# Designing an antibody against the Chb operon repressor

The target is the Chb operon repressor from Lachnospiraceae, possibly a single domain of it.

Target sequence: MKRIKHVREHLVQDMEHRTNLKELALEHNLSLTQLKDGFRQIYGESPYAYLRSYKMHRAAQLLRQSDKKISEIALEMGYQNPSKFSEAFHAVIGCRPSAYRKEKK

Starting Fv, with heavy (HC) and light (LC) chains each numbered sequentially: VH: QVQLVQSGAEVKKPGASVKVSCKASGYTFTRYAINWVRQATGQGLEWMGGMLIRFEIPGYAQKFQGRVTMTTNTAISTAYMELSSLRSEDTAVYYCVRGEQEKERKKTGKRKGPWGQGTLVTVSS VL: QSVLTQPPSASGTPGQRVTISCSGSSSKIGRQDISWYQQLPGTAPKLLIYSNNKRASGVPDRFSGSKSGTSASLAIGGLQSEDEADYYCAASGGNPVGPSVFGGGTRLTVL

Predicted starting complex, target first:
């Protein structure tokens, strides 16, 4: 349990780059299977699916707390394609990034 | 069976901090948000902020930004709200409230609640 | 005051139907789901209505909600003495971090 929480902390530290899960598991004295199973048990998703959801919620905060361009936020979340960012945001948050920003007011 | 039980009443002096706990039971703590709402005597309800427990992402109302910190200890299914630099106008009952399920794509509010029983915080000299 | 406006008080006699209004700017009411809470004296609020018109678990059929344009309403039919309470509307976005605004509350008196 504690090791999976530390894996999660590492996973969310670098949103621009994809973390190698096999290497991450080794670093925390886990097999890849133990990491994936433990993560799903505790967080309800695979590590990469969890990270995607985490990124969209962080993006939602940035949309409401700053005037950063949506394209800049997408890049910070590791999305080079703004359309794919918008699709992921809609899937997780329930609306498009521009609509979400307008609702803050 | 779903229950939120808060820590007991507190009396504080101006300038101090208070940390209120909210222990959850009867559901999967990490799959829901926890919100904090306060109510001064004879006044309405005021949203202070909330936390997406699974992601450990807090969100604070602008009025409280800089004075409030929301944290969790998922091992004991407990959420915390700490309010610093207390003033007399912070005298209120503080509630924790379960929000919507995190993975629910239709965010309808169906599973909002319950509320905790409330924690009276009195700020006086 | 809050962005959502409610009458400060309402009253009725047992058996009557009472409505409580909740109005605000079109951006709050029109685009967000409205919920309603009941607060009995000395207790925590309890969810009555979510998604504008859906009753929470255990809430009697005599409670109903509606939303039209920039206005929302809570209706209480067959009024009973135990309905004497404060009632709050709240705007709920799709974000589970919670609602950003509550109405000012309506004190319902049962005569």
């Amino acid at each position: 349990m504690k090791r999976i929480k530390h894996v999660r902390e590492h996973l969310v530290q670098d949103m621009e780059h994809r973390t190698n899960l096999k290497e991450l598991a080794l670093e925390h004295n886990l097999s890849l299977t133990q990491l994936k199973d433990g993560f799903r048990q505790i967080y309800g998703e695979s590590p990469y699916a969890y990270l995607r959801s985490y990124k969209m919620h962080r993006a939602a905060q940035l949309l409401r707390q700053s005037d950063k361009k949506i394209s800049e936020i997408a890049l910070e979340m590791g999305y080079q394609n703004p359309s794919k960012f918008s699709e992921a945001f809609h899937a997780v948050i329930g609306c498009r990034p521009s609509a979400y920003r307008k609702e803050k007011k | 069976q779903v229950q939120l039980v808060q820590s007991g009443a507190e009396v504080k002096k101006p300038g101090a901090s208070v940390k209120v706990s909210c222990k959850a039971s009867g559901y999967t703590f990490t799959r829901y948000a926890i919100n904090w709402v306060r109510q001064a005597t004879g006044q309405g309800l005021e949203w202070m902020g909330g936390m997406l427990i699974r992601f450990e992402i807090p969100g604070y109302a602008q009025k409280f930004q800089g004075r409030v910190t929301m944290t969790t200890n998922t091992a004991i299914s407990t959420a915390y709200m700490e309010l610093s630099s207390l003033r007399s106008e912070d005298t209120a009952v503080y509630y924790c409230v379960r929000g919507e399920q995190e993975k629910e794509r239709k965010k309808t509010g169906k599973r909002k609640g319950p509320w905790g029983q409330g924690t009276l915080v009195t700020v006086s000299s | 005051q809050s962005v959502l406006t409610q009458p400060p008080s309402a009253s009725g006699t047992p058996g009557q139907r009472v409505t409580i209004s909740c109005s605000g700017s079109s951006s709050k009411i029109g685009r967000q789901d409205i919920s309603w809470y009941q607060q009995l004296p000395g207790t925590a609020p309890k969810l009555l209505i979510y998604s504008n018109n859906k009753r929470a678990s255990g809430v009697p059929d005599r409670f109903s909600g509606s939303k039209s344009g920039t206005s929302a309403s809570l209706a209480i039919g067959g009024l009973q003495s135990e309905d004497e309470a404060d009632y709050y509307c709240a705007a709920s976005g799709g974000n589970p971090v919670g609602p950003s605004v509550f109405g000012g509350g309506t004190r319902l008196t049962v005569l």

Every structure and effect described here comes from a computed prediction of the interface, not from measurement.

## 1. HC K103→P

Problem: HC K103, in CDR-H3, hydrogen bonds to the backbone of target G44. What happens when it becomes proline?

Solution: The mutation is predicted to be neutral. The pose shifts and P103 only grazes target V92, so the lysine's bond appears dispensable. The starting design remains the baseline.

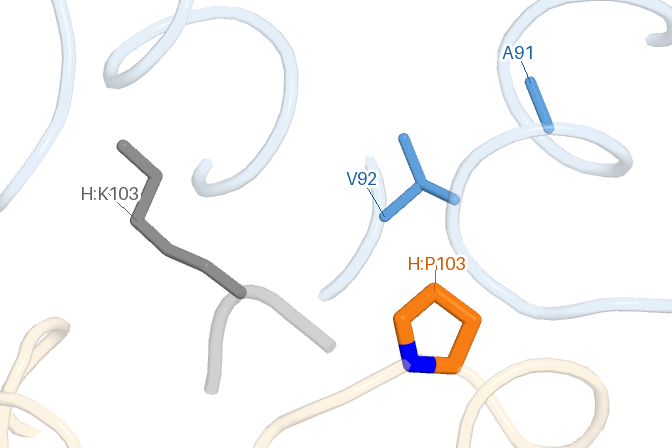
HC K103→P near target A91 and V92, with the old binder overlaid on the new pose (old side chain gray, new orange, target blue). Dashes in these pictures mark polar contacts in a single prediction; some don't hold up in repeat predictions, and the text doesn't count them.

## 2. HC F55→N

Problem: In CDR-H2, HC F55 lies against target Y50, S53, Y54 and H57, while its backbone bonds to target R8. Can asparagine take its place?

Solution: This candidate is predicted to be strongly deleterious and is dropped. No reliable pose emerges, but a small amide probably cannot cover the largely aromatic patch as the ring does.

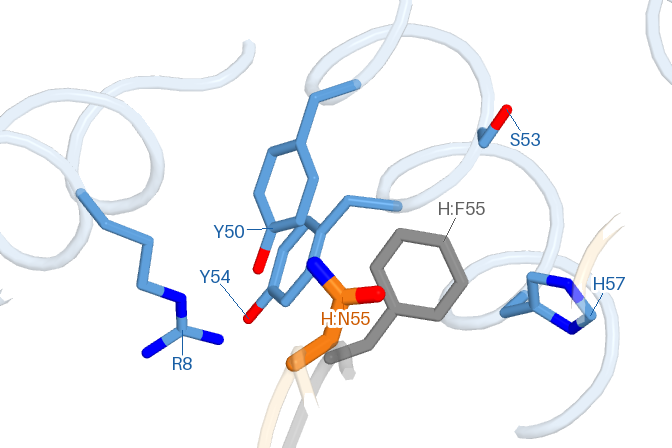
HC F55→N, overlaid on the earlier pose, with target R8, Y50, Y54 and H57.

## 3. HC R54→K

Problem: HC R54, in CDR-H2, packs and forms a salt bridge with target E45. It also bonds to the backbone of target Y43 and, through its own backbone, to target Y50. Does swapping one positive residue for another matter?

Solution: Lysine is predicted to be beneficial and enters the baseline. It keeps all these contacts and adds packing against target Y50, perhaps because its slimmer tip fits more easily.

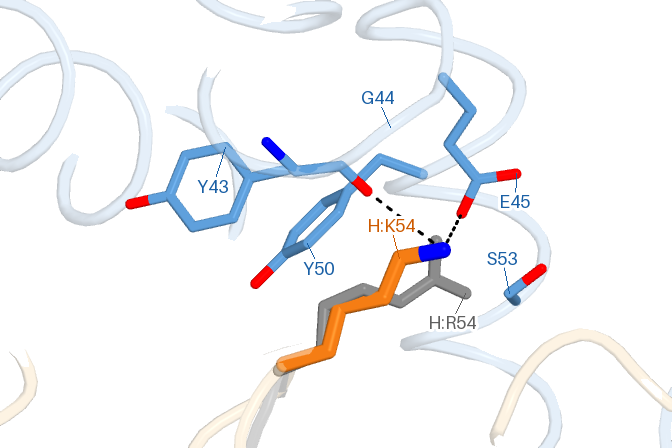
HC R54→K beside target Y43, E45 and Y50.

## 4. HC F55→H and LC G93→L

Problem: HC F55 covers the aromatic patch, and LC G93, in CDR-L3, brushes target K104. How do histidine and leucine fare?

Solution: The pair is predicted to be deleterious and is discarded. In a shifted pose, HC H55 bonds to target S53 but loses target H57, and HC K54 stops packing on target E45. LC L93 finds no stable partner. The smaller, more polar ring may be responsible, though neither mutation is tested alone.

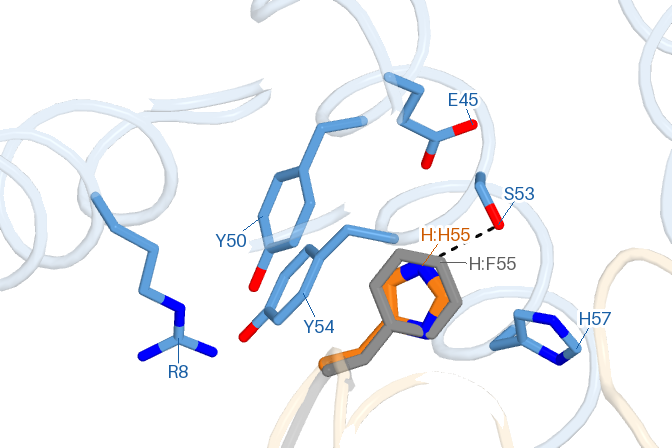
HC F55→H among target Y50, S53, Y54 and H57.

## 5. HC T30→I and HC K103→P

Problem: HC T30, in CDR-H1, just reaches target I42, while HC K103 has no persistent contact in this baseline. What do isoleucine and proline do together?

Solution: The combination is predicted to be beneficial, and both mutations are carried forward. I30 packs against target Y43 and P103 skims target S53, A91 and V92, although HC K54 loses its packing on target E45. Nonpolar contact with the tyrosine is a plausible reason, since proline alone was neutral. That was on an earlier baseline, however, so the credit stays with the pair.

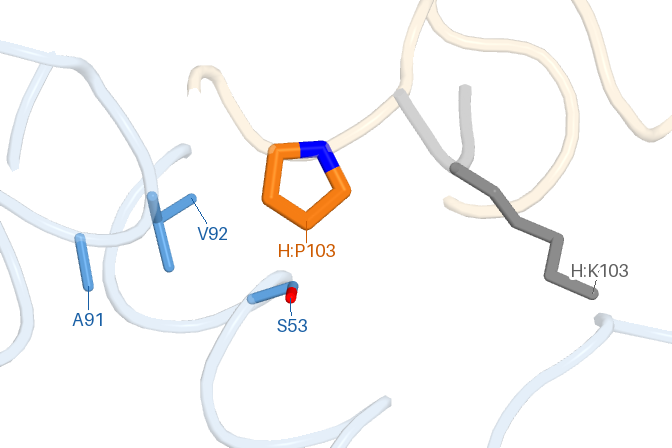
HC K103→P near target S53, A91 and V92, with the old binder overlaid on the new pose.

## 6. HC F55→V

Problem: HC F55 spans target Y50, S53, Y54 and H57. Is valine, also hydrophobic, enough?

Solution: Valine is predicted to be deleterious, so phenylalanine stays. V55 retains target S53 and Y54 but reaches neither Y50 nor H57. HC I57 picks up target H57, while HC K54 loses its bond to target Y43. Size and shape seem to matter alongside hydrophobicity.

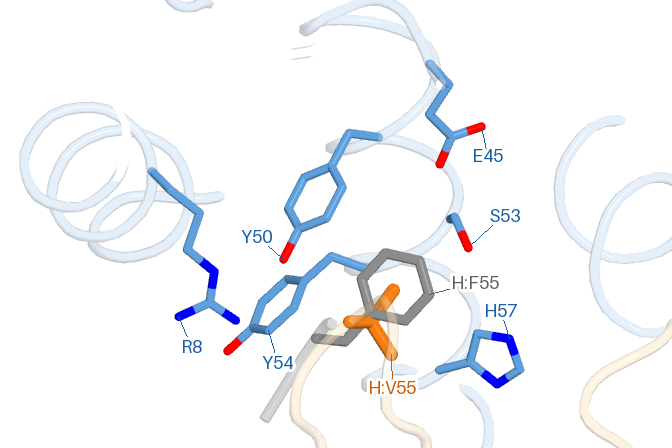
HC F55→V with target Y50, S53, Y54 and H57.

## 7. HC F55→E and HC E56→D

Problem: Next to HC F55 and its aromatic partners, HC E56 packs and forms a salt bridge with target R8. What follows from glutamate at 55 and aspartate at 56?

Solution: The predicted effect is strongly deleterious, and the baseline stands. E55 bonds to target S53 but gives up most of the packing and sits near the like charge of target E45. The shorter D56 loses the salt bridge, and HC K54 loses its Y43 bond. Either mutation could contribute.

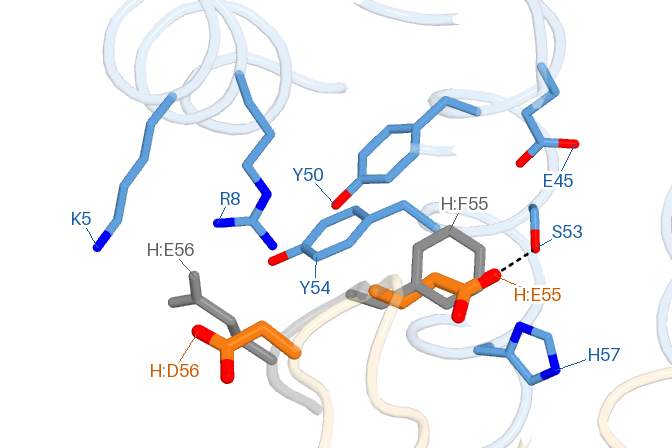
HC F55→E and E56→D with target R8, E45, S53 and Y54.

## 8. HC K54→M and HC F55→G

Problem: HC K54 engages target Y43, E45 and Y50, while HC F55 covers the adjacent patch. How does the loop respond to methionine and glycine?

Solution: Together they are predicted to be strongly deleterious, and neither is kept. The binder adopts a different pose, with M54 on phenylalanine's former patch and the G55 backbone bonded to target R58. Methionine apparently cannot make up for losing both the ring and the salt bridge.

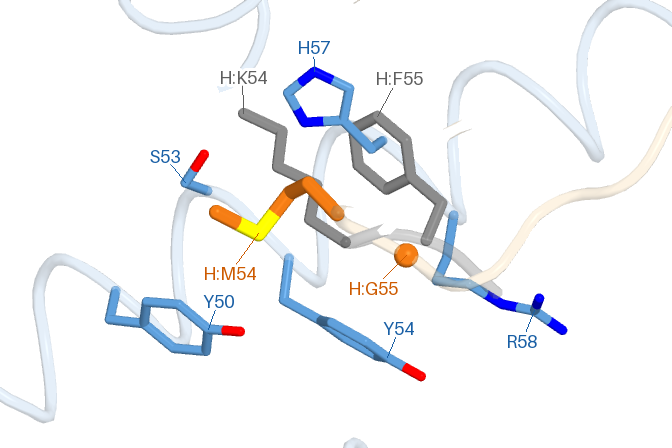
HC K54→M and F55→G near target Y50, Y54, H57 and R58, with the old binder overlaid on the new pose.

## 9. HC I57→L

Problem: HC I57, in CDR-H2, rests on target Y54 and R58. Does moving its branch point matter?

Solution: Leucine is predicted to be neutral, and isoleucine is retained. L57 touches the same two residues, suggesting that either hydrophobic shape suits this spot.

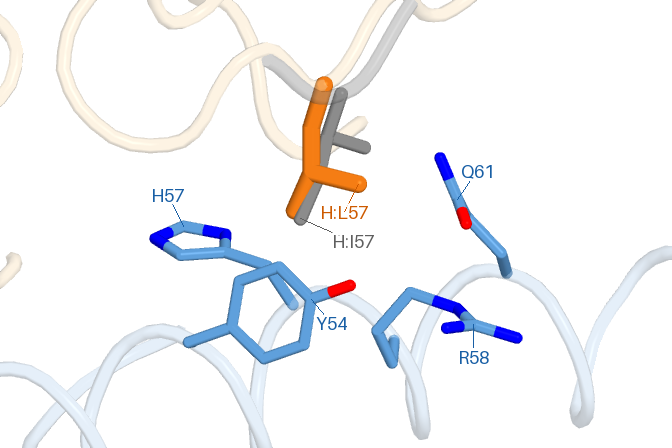
HC I57→L beside target Y54 and R58.

## 10. HC F55→N and HC E104→N

Problem: HC F55 sits on the aromatic patch. In CDR-H3, HC E104 packs against target I93 and G94 and pairs backbones with target V92. What if both become asparagine?

Solution: This candidate is predicted to be strongly deleterious and is set aside. N55 bonds to target R8 and S53 without the ring's packing, and N104 loses steady contact. HC K54 and I57 gain some packing, but K54 loses its Y43 bond. F55→N alone was already very costly on the starting design, so the share due to E104→N is unknown.

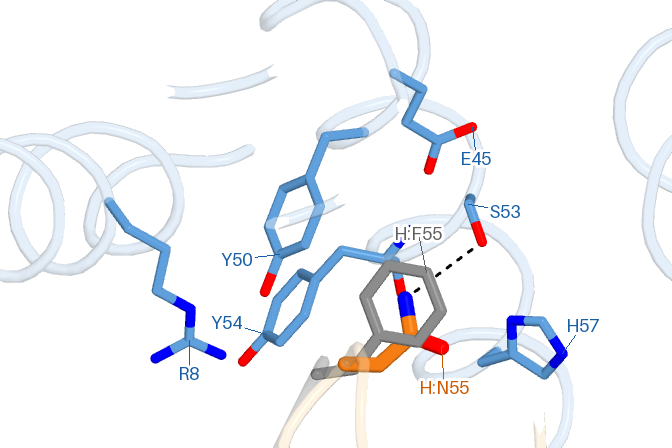
HC F55→N with target R8, Y50, S53, Y54 and H57.

## 11. HC R31→N and LC R31→P

Problem: HC R31, in CDR-H1, bonds to the backbones of target Q41 and I42 and packs on target Y43. LC R31, in CDR-L1, forms a salt bridge with target E103. What does replacing both do?

Solution: The prediction is neutral, leaving the baseline unchanged. Neither new residue holds a lasting contact, and the contacts do not explain why such losses are tolerated.

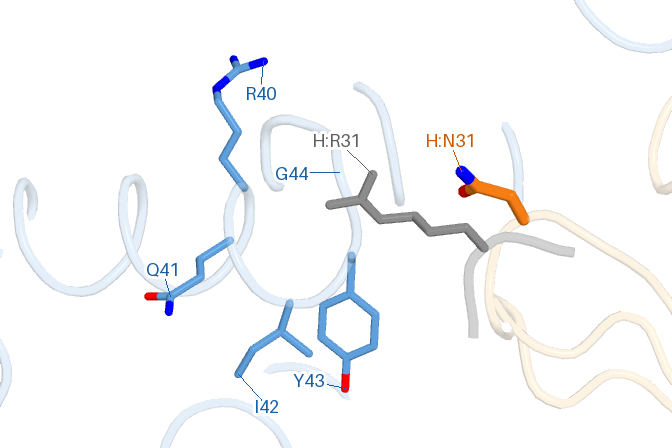
HC R31→N near target Q41, I42 and Y43.

## 12. LC R31→P and LC G94→L

Problem: LC R31 pairs with target E103, and LC G94, in CDR-L3, lightly touches target Y100. How do proline and leucine compare?

Solution: The pair is predicted to be neutral and is not adopted. P31 gives up the salt bridge, while L94 packs against target C95 and E103. These changes might cancel, but the previous candidate suggests the bridge simply contributes little.

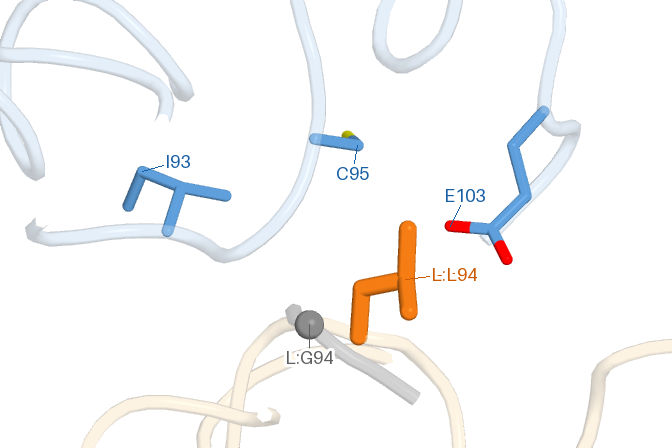
LC G94→L beside target I93, C95 and E103.

## 13. HC I57→T and LC N95→R

Problem: HC I57 packs on target Y54 and R58. LC N95, in CDR-L3, both packs against and hydrogen bonds to target Y100. What do threonine and arginine bring?

Solution: They are predicted to be strongly deleterious, so the baseline holds. HC T57 trades its partners for target Q61, and LC R95 leaves Y100 and lies near positively charged target R64. Lost hydrophobic packing and charge repulsion are both plausible, and this candidate cannot separate them.

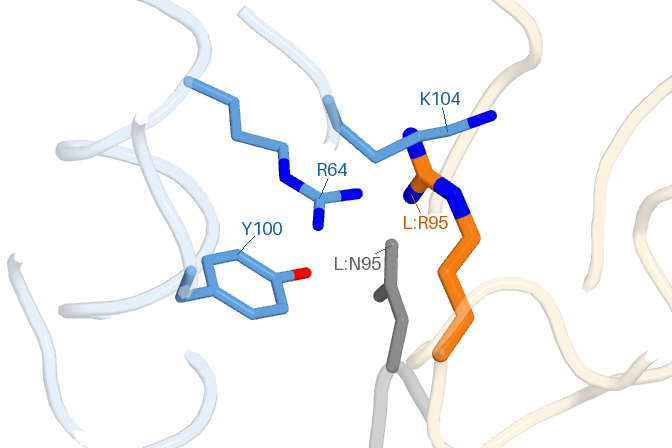
LC N95→R near target R64 and Y100.

## 14. LC N95→S

Problem: LC N95 bonds to and leans on target Y100. What changes with the smaller serine?

Solution: Serine is predicted to be neutral, and asparagine remains. S95 only grazes target R64 and Y100, while HC E104 and R105 gain backbone bonds with target A91. These may compensate, or the Y100 bond may matter little.

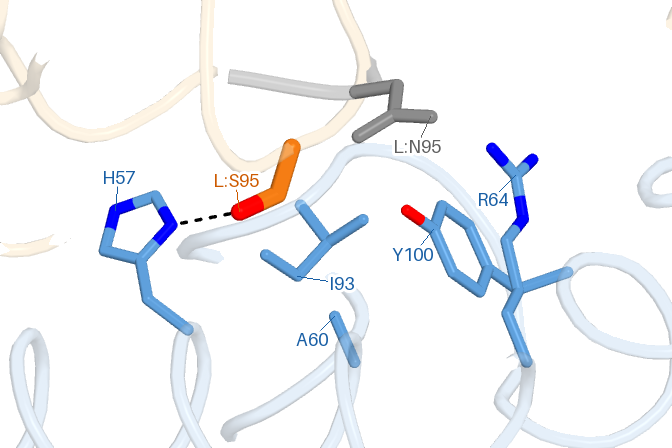
LC N95→S near target R64 and Y100.

## What the target wants

The best design is the baseline from candidate 5, carrying HC T30→I, R54→K and K103→P. It is predicted to be far better than the start, with moderate confidence in its interface.

Final sequence: VH: QVQLVQSGAEVKKPGASVKVSCKASGYTFIRYAINWVRQATGQGLEWMGGMLIKFEIPGYAQKFQGRVTMTTNTAISTAYMELSSLRSEDTAVYYCVRGEQEPERKKTGKRKGPWGQGTLVTVSS VL: QSVLTQPPSASGTPGQRVTISCSGSSSKIGRQDISWYQQLPGTAPKLLIYSNNKRASGVPDRFSGSKSGTSASLAIGGLQSEDEADYYCAASGGNPVGPSVFGGGTRLTVL

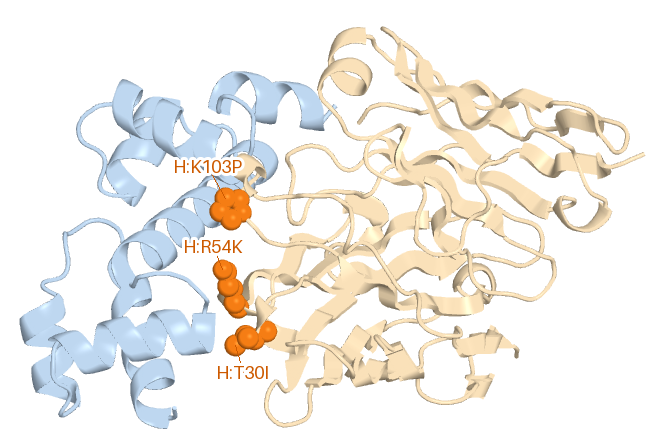
The final complex, with the target pale blue, the binder pale orange and the mutated side chains as orange spheres.

The predictions favor an interface centered on CDR-H2. Above all, they favor phenylalanine at HC 55, covering target Y50, S53, Y54 and H57, since every candidate replacing it fares worse. HC 54 does better with lysine than arginine beside target Y43 and E45, and HC 57 accepts isoleucine or leucine against target Y54 and R58. Isoleucine at HC 30, on target Y43, is favored together with proline at HC 103.

Glutamate at HC 56, reaching target R8, and at HC 104, against target V92 to G94, is worth keeping, though neither was mutated alone. Both R31 positions appear more forgiving, and LC 95 tolerates a small polar residue.

The predictions argue against smaller or polar side chains at HC 55. More tentatively, they disfavor threonine at HC 57, negative charge near target E45 and positive charge near target R64.